Mutating a minibinder against a DUF4843 domain-containing protein

The target was a DUF4843 domain-containing protein from Bacteroidota.

Target sequence: MKFLSYTTILFLAAVLLTACNKDPHTPKGVLDLDHHYYAIFFPNNNTAITATRSQAALVKLPVQFYSTFTRPYDAVCKYAVTTFGVTPPAVRGVDYDVVDKNGTVLTPVSDSSFQLIFPGAVQAMDTIYLKMLNNTMPGARKFEVHILENITPEFTVDKFSTAFRRPITIN

Starting binder sequence: SEFVEKLQSLLPQMVEVTGGDVERIKNYIRILALKHYIDNGYTVEEVDIEFEEVDGEERFKVTVKFMDGTEEVFYLPVNQ

Predicted structure:
């Protein structure tokens, strides 16, 4: 763990005192970052993915999680599968399943979303997994995986508008 | 650039909040850079942040690498 030199800290502290508000406290420009966490698909874009219906390998969708420091609670990143606006729609349980890293089928929580848990709200990477089910009906099927915003009394997990979705075509 | 000037202006606040913890300051820089570039349509591969001292100048060297193989490099001096 590295710290700035004492000279640098004393200089910056003096600058802050001379610019002074009433109390020493966190300046407003970085305060929002301390109450917000960020979940982002990696790569940081909304690029479509193609999967083969018969593939044995799980489809992997890496997700980056960013925080400013470790917290005494876990952050919950929510995600969902959707077919809104896509044709022809893939059907969960028929064309694919949402699974864990071992291929065990996950059940959505009460709001029809799925979760990634980031212990200690620590900066990390985790992965959303999809299992292709080899549906024998001909023709490609489509769906999307979306990272959702999660707002709680303690924190908000934000999403990036340009890195929150993965459109998926199952061939 | 306007973003780099803004980031520079926030650095004293980052130092205050973190108590000068270099790794935590890097976390603030990383998040701010990601928000800026991703919101402006870039596909960021990596934000690499090195803390360095050159001839008594402490600074953060920020390298933003994009998926197209290009990068931006800028510096945020901490002391003068």
């Amino acid at each position: 763990m590295k710290f700035l030199s004492y000279t640098t800290i004393l200089f910056l502290a003096a600058v802050l005192l001379t610019a002074c508000n009433k109390d020493p406290h966190t300046p407003k420009g970085v305060l929002d970052l301390d109450h917000h966490y960020y979940a982002i698909f990696f790569p940081n874009n909304n690029t479509a993915i193609t999967a083969t219906r018969s593939q044995a390998a799980l489809v992997k969708l890496p997700v980056q999680f960013y925080s400013t420091f470790t917290r005494p609670y876990d952050a919950v990143c929510k995600y969902a599968v959707t077919t809104f606006g896509v044709t022809p729609p893939a059907v969960r349980g028929v064309d694919y399943d949402v699974v864990d890293k071992n291929g065990t089928v996950l059940t959505p929580v009460s709001d029809s979303s799925f979760q990634l848990i980031f212990p200690g709200a620590v900066q990390a990477m985790d992965t959303i997994y999809l299992k292709m089910l080899n549906n024998t009906m001909p023709g490609a099927r489509k769906f999307e995986v979306h990272i959702l915003e999660n707002i709680t009394p303690e924190f908000t997990v934000d999403k990036f508008s340009t890195a929150f979705r993965r459109p998926i075509t199952i061939n | 650039s306007e973003f780099v000037e803004k980031l520079q202006s926030l650095l004293p606040q980052m130092v205050e909040v973190t108590g000068g913890d270099v790794e935590r300051i890097k976390n603030y820089i990383r998040i701010l850079a990601l928000k800026h570039y991703i919101d402006n349509g870039y596909t960021v591969e990596e934000v690499d942040i090195e803390f360095e001292e050159v001839d008594g100048e402490e600074r953060f060297k920020v390298t933003v690498k994009f998926m197209d193989g290009t990068e931006e490099v800028f510096y945020l001096p901490v002391n003068q």

All structures and outcomes described here were predicted by computation, and none was measured in an assay.

As a result of the binder mutations P12→S + R24→Y + K35→E + V44→A, predicted affinity was neither gained nor lost, and the starting design remained the running best. On helix 2, tyrosine 24 lay against target F69 as the arginine had, while glutamate 35 kept target F160 and exchanged Y38 for K28. Serine 12, on helix 1, let go of target L16.

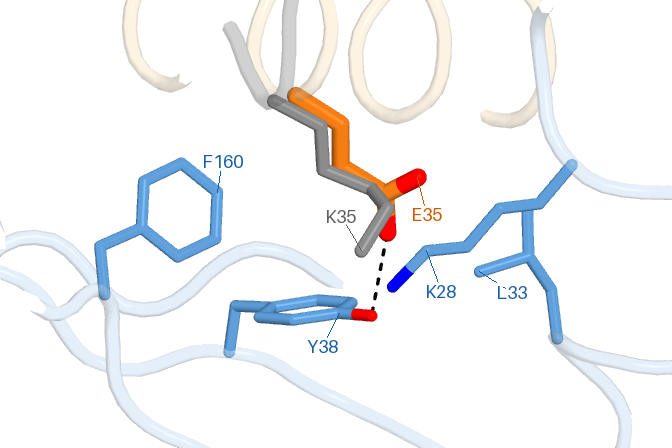
K35→E beside target K28, Y38 and F160, with the old side chain gray, the new one orange and target residues blue. These views use one predicted model apiece and draw its polar contacts as dashes; the description keeps to bonds found in a majority of the models.

According to the structural model, Q13→E + D21→E + E45→Q increased binding. Glutamate 13, on helix 1, made a hydrogen bond to the backbone of target V30 and met K28, whose positive charge may have suited it. Glutamine 45, on strand 1, gained a contact with target F42, and the adjoining binder loop formed hydrogen bonds to target N44 and Q64. Either region could have supplied the gain. All three mutations were carried forward.

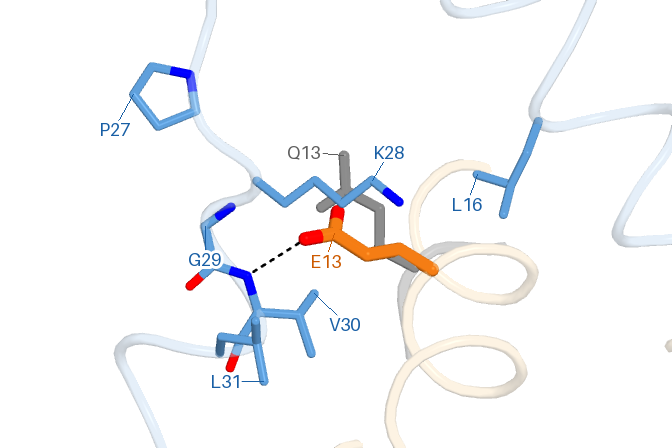
Q13→E beside target P27, K28 and V30.

In predicted binding, the L10→S + L34→R + M67→N + Q80→V candidate was severely impaired. No reliable complex emerged. In the running best, binder L10 had touched target V30, L34 had rested on target Y66, and M67 had covered target F42 and P43. Making all three polar or charged plausibly removed useful hydrophobic packing.

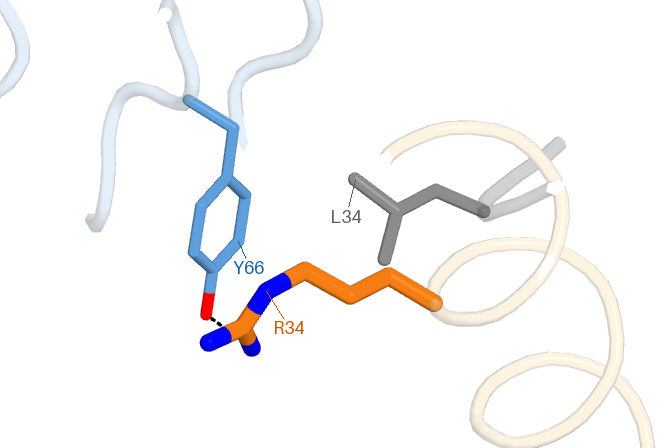
L34→R beside target Y66.

When D39→S + Q45→E was introduced, binding was predicted to weaken. Glutamate 45 only grazed target F42, and serine 39, on helix 2, gave up a marginal contact with target F160. Binder N27 also lost its hydrogen bond to the backbone of target T68. Looser contact may have mattered in this pose, but neither mutation was tested alone.

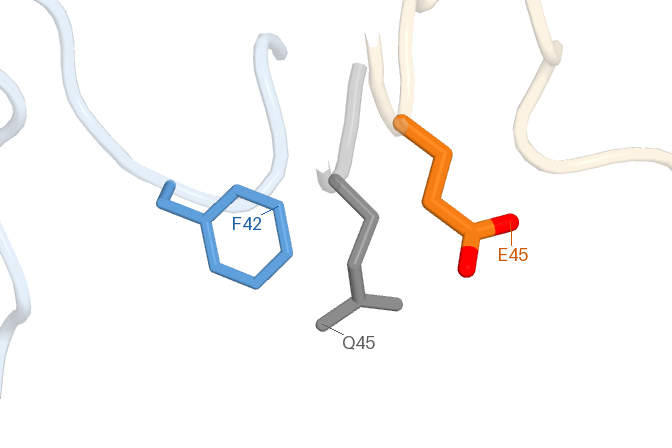
Q45→E beside target F42.

The candidate E21→V + L34→Y + N79→I was predicted to fall far short of the running best, and it could not be placed on the target with confidence. Binder loop residues E21 and N79 had touched the target's N-terminal segment. A tyrosine at position 34 may have been too bulky beside target Y66, though there was no dependable structure to show it.

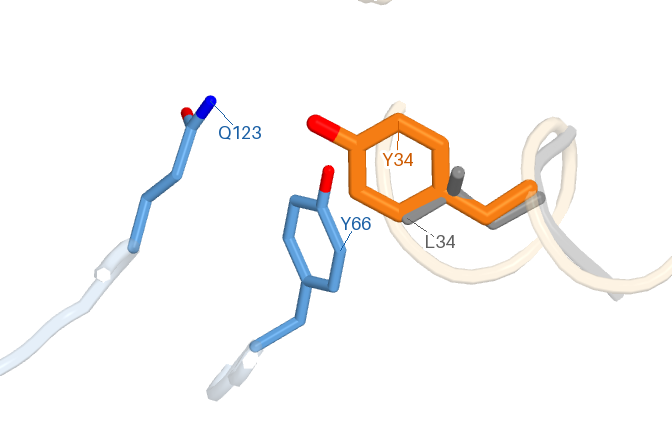
L34→Y near target Y66 and Q123, with the candidate laid onto the earlier design's pose.

As a result of E21→R + Y28→F + Y42→F, much predicted affinity was lost. Phenylalanine 28, on helix 2, still met target V30, L33 and T68, but lacked the hydroxyl that had bonded to target D34. Arginine 21 left target M1 and F3, while loop position 42 remained peripheral. Either loss could have contributed.

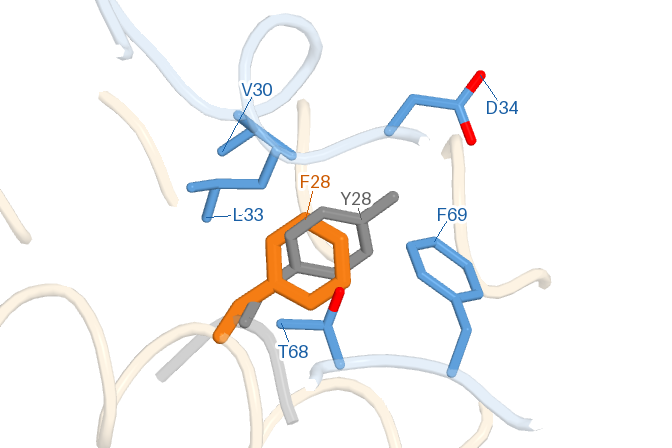
Y28→F among target V30, L33, D34, T68 and F69.

According to the model, P12→E + E21→T + I38→N + V78→Y greatly decreased binding. Binder I38, on helix 2, had nestled among target I40, N44 and F160. In a shifted pose, asparagine kept F160 and hydrogen-bonded to target S161, but left I40 and N44. The other three mutated positions disengaged from the target's N-terminal segment. The new polar bonds apparently did not repay the lost packing.

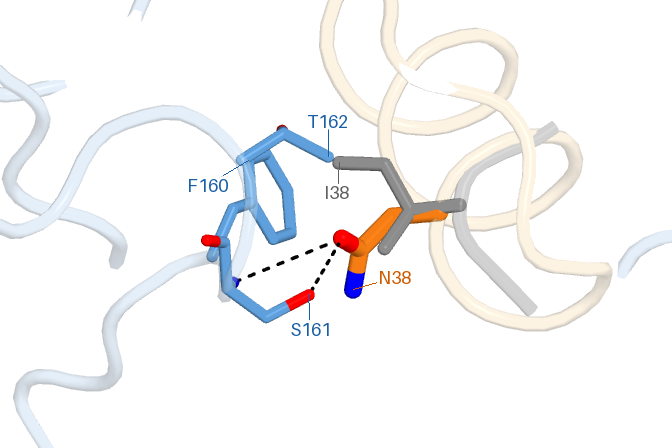
I38→N near target F160, S161 and T162, with the old binder laid onto the new pose.

In computed binding, the E16→T + R24→Y + L34→M candidate was essentially unchanged, and it was not kept. Methionine, flexible and nonpolar, preserved the contact with target Y66. Tyrosine 24 traded a salt bridge with target D34 for contact with F69, perhaps an even exchange, and threonine 16 drew back from target L16.

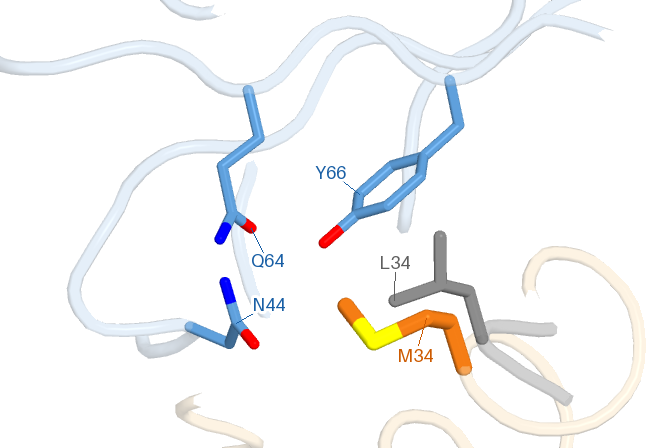
L34→M near target N44, Q64 and Y66.

With E16→D + V17→F + E21→Q in the binder, binding was expected to weaken. The larger phenylalanine 17, on helix 1, reached target V30 as well as L31. However, the shorter aspartate 16 lost target L16, glutamine 21 lost target M1 and F3, and a backbone hydrogen bond between binder V22 and target K2 disappeared. These losses may have outweighed the added packing.

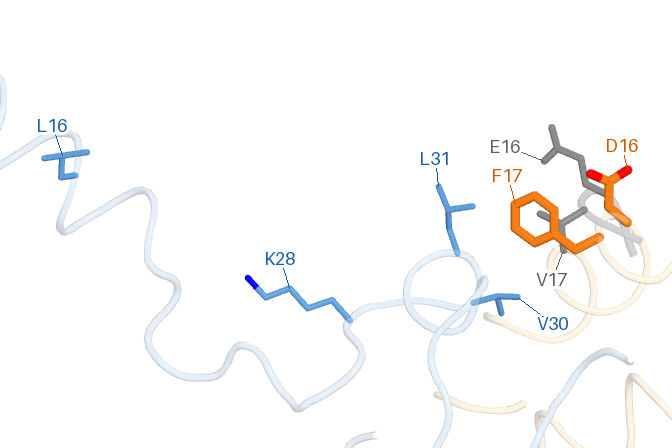
V17→F + E16→D near target L16, V30 and L31.

The candidate L10→I + E13→P + V44→P underperformed the running best in the prediction. Isoleucine 10 still touched target V30, but the pose moved, proline 13 lost target K28 and V30, and proline 44 lost the backbone hydrogen bonds to target N44 and Q64. Proline restricts the backbone and has no amide hydrogen to donate, which probably suited neither the helix nor the loop.

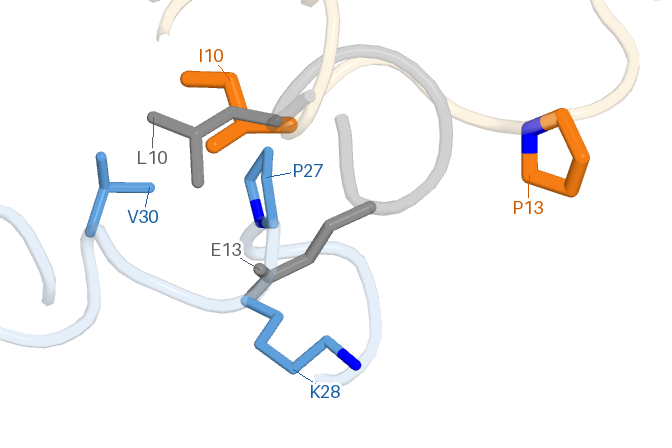
E13→P + L10→I near target P27, K28 and V30, with the old binder laid onto the new pose.

As a result of L34→V + E58→Q, predicted affinity was gained, and this candidate became the running best. The smaller valine stayed against target Y66. Glutamine 58, on strand 2, gave up hydrogen bonds to target S5 and T8, and in the shifted pose binder P12 left target L12, V15 and L16. These losses did not explain the gain, but they suggested that the target's N-terminal segment was dispensable.

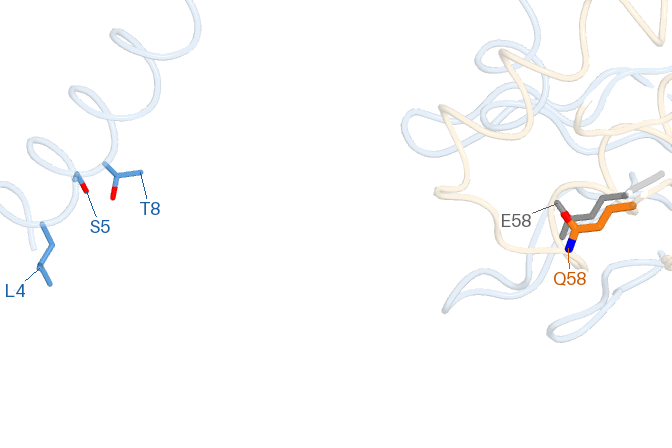
E58→Q near target L4, S5 and T8.

According to the model, R30→Y + M67→S sharply decreased binding. Tyrosine 30, on helix 2, reproduced the arginine's contacts with target Y66 and Q123, including the hydrogen bond. Loop residue 67, now a small polar serine, no longer covered target F42 and P43, and binder Q45 also left F42 as the pose changed. Removal of the methionine was therefore the likelier cause.

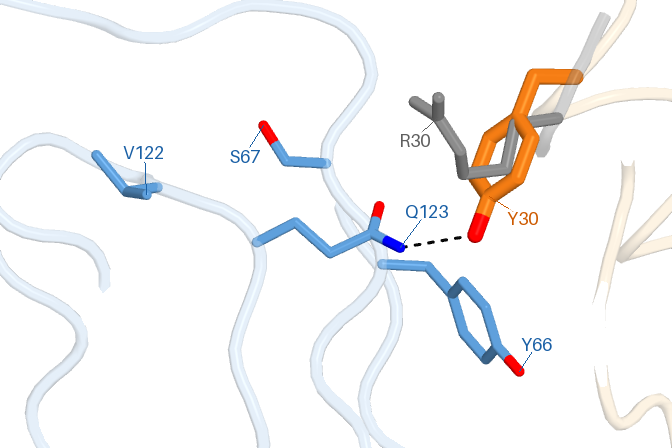
R30→Y beside target Y66 and Q123.

In predicted binding, the E13→A + R24→I + D39→S + Q45→E candidate was improved, and all four mutations were carried forward. In a new pose, alanine 13 fitted against target P27 and V30, and binder L10 reached P27 too. Isoleucine 24 gave up the salt bridge with target D34 but kept F69. The other two mutations had been unfavorable earlier, which pointed to the new nonpolar residues as the source of the gain, although glutamate 45 now held its contact with target F42.

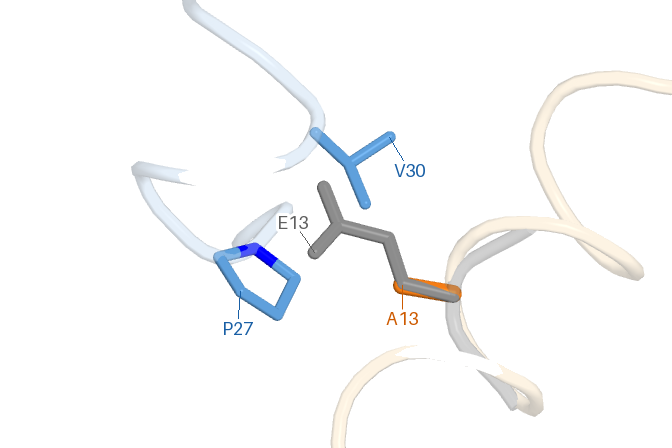
E13→A beside target P27 and V30, with the old binder laid onto the new pose.

When M14→V + V17→N + L32→F + I38→W was introduced, binding was predicted to weaken greatly, and no trustworthy pose was found. Tryptophan may have overfilled the site among target I40, N44 and F160. Alternatively, asparagine 17 may have been too polar for target V30, or phenylalanine 32 too large beside target L33.

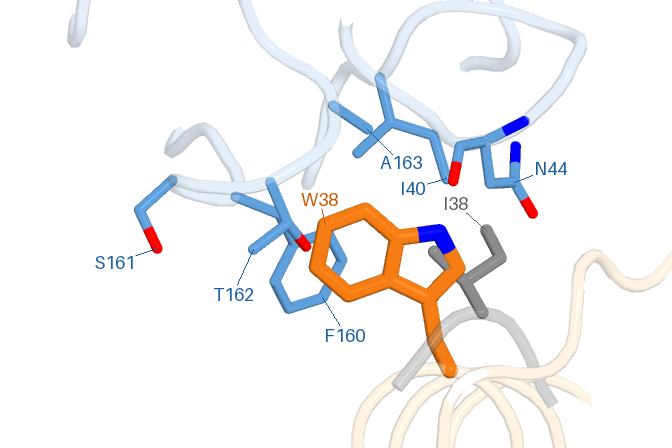
I38→W among target I40, N44, F160 and T162.

The candidate E16→V + Y28→W + Q80→A was computed to underperform the running best. Tryptophan 28 kept target V30 and L33 but lost T68 and F69, so it no longer bridged the two patches. The binder shifted, gaining contacts with target H25 while its L10 and A13 left target P27. The larger ring may have forced that rearrangement.

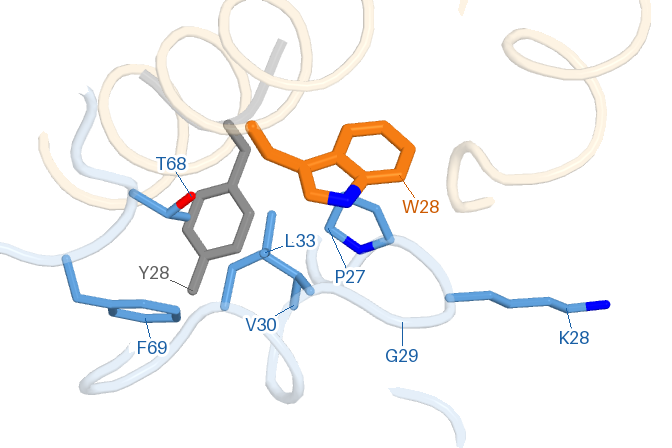
Y28→W among target V30, L33, T68 and F69.

As a result of Y28→L + L32→F + F51→I + V78→A, predicted affinity fell steeply. The pose moved, with leucine 28 missing target F69 and phenylalanine 32 adding target V30. These modest contact changes did not account for so large a drop. Binder positions 51 and 78 made no lasting target contact before or after, so any effect of shrinking them may have come through the binder's own fold.

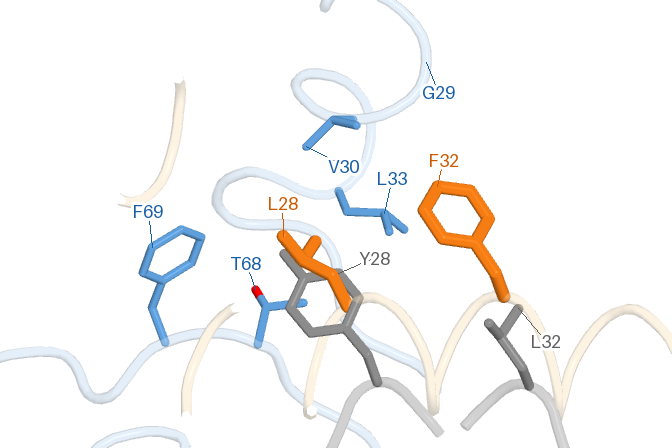
Y28→L + L32→F near target V30, L33, T68 and F69.

According to the model, I31→Y + E45→L greatly decreased binding and left the binder's placement uncertain. Binder I31, on helix 2, had been enclosed by target L33, Y38, Y66 and S67, where there was probably no room for a tyrosine ring. A contribution from leucine 45, at the position facing target F42, could not be excluded.

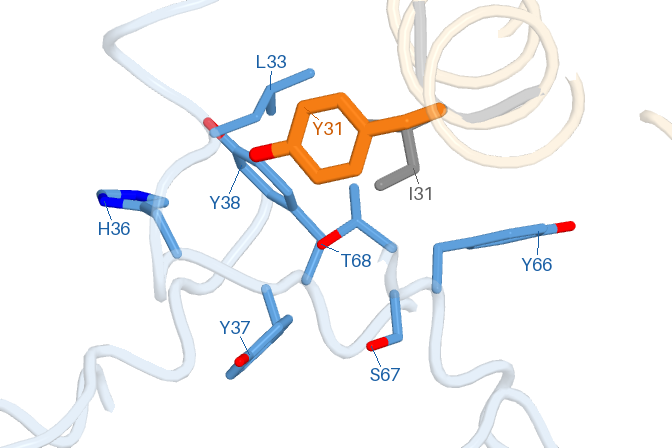
I31→Y among target L33, Y38, Y66 and S67, with the candidate laid onto the earlier design's pose.

In modelled binding, the V17→S + K35→V candidate was badly impaired. Serine 17 only brushed target V30. Valine 35 kept target F160 and reached T26 and P27, but lost the lysine's packing and hydrogen bond with target Y38. Binder L10 and A13 also lost contacts, suggesting that both helices were less well seated.

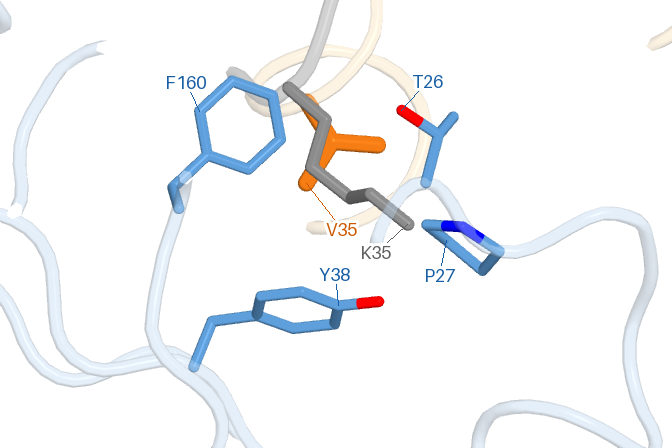
K35→V near target T26, P27, Y38 and F160.

The best design overall was the candidate that added E13→A + R24→I + D39→S + Q45→E, and it was predicted to bind far better than the starting design. Its net mutations were Q13→A + D21→E + R24→I + L34→V + D39→S + E58→Q, position 45 having returned to glutamate.

Final binder sequence: SEFVEKLQSLLPAMVEVTGGEVEIIKNYIRILAVKHYISNGYTVEEVDIEFEEVDGEQRFKVTVKFMDGTEEVFYLPVNQ

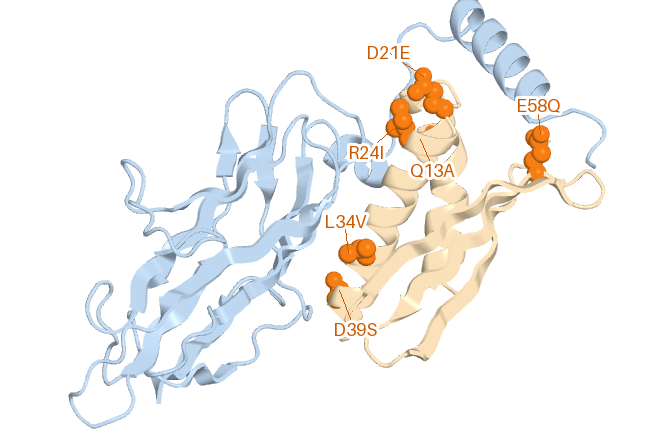
The whole final complex, with the target pale blue, the binder pale orange and side chains that differ from the start as orange spheres.

The predictions favored a largely nonpolar interface centered on binder helix 2. They preferred compact aliphatic side chains there: I31 among target L33, Y38 and Y66, V34 on target Y66, L32 on target L33, and I38 against target I40 and F160. Binder Y28 linked target V30 and L33 to T68 and F69, with binder I24 also on F69. On helix 1, nonpolar L10, A13 and V17 covered the target's P27 and V30 patch, while the long M67 side chain reached from a loop to target F42 and P43.

Around this packing, the favored design made hydrogen bonds from binder N27, R30 and K35 to target T68, Q123 and Y38 respectively, and from the binder's T43 and V44 loop to target N44 and Q64. It needed neither the target's N-terminal segment nor a salt bridge to target D34. Because mutations always came in groups, the lessons for single positions remained inferences. The predictions disfavored candidates with large rings at binder positions 31, 32, 34 or 38, polar replacements at 10, 17, 34, 38 or 67, proline at 13 and 44, valine at 35, or any of the tested substitutes for Y28.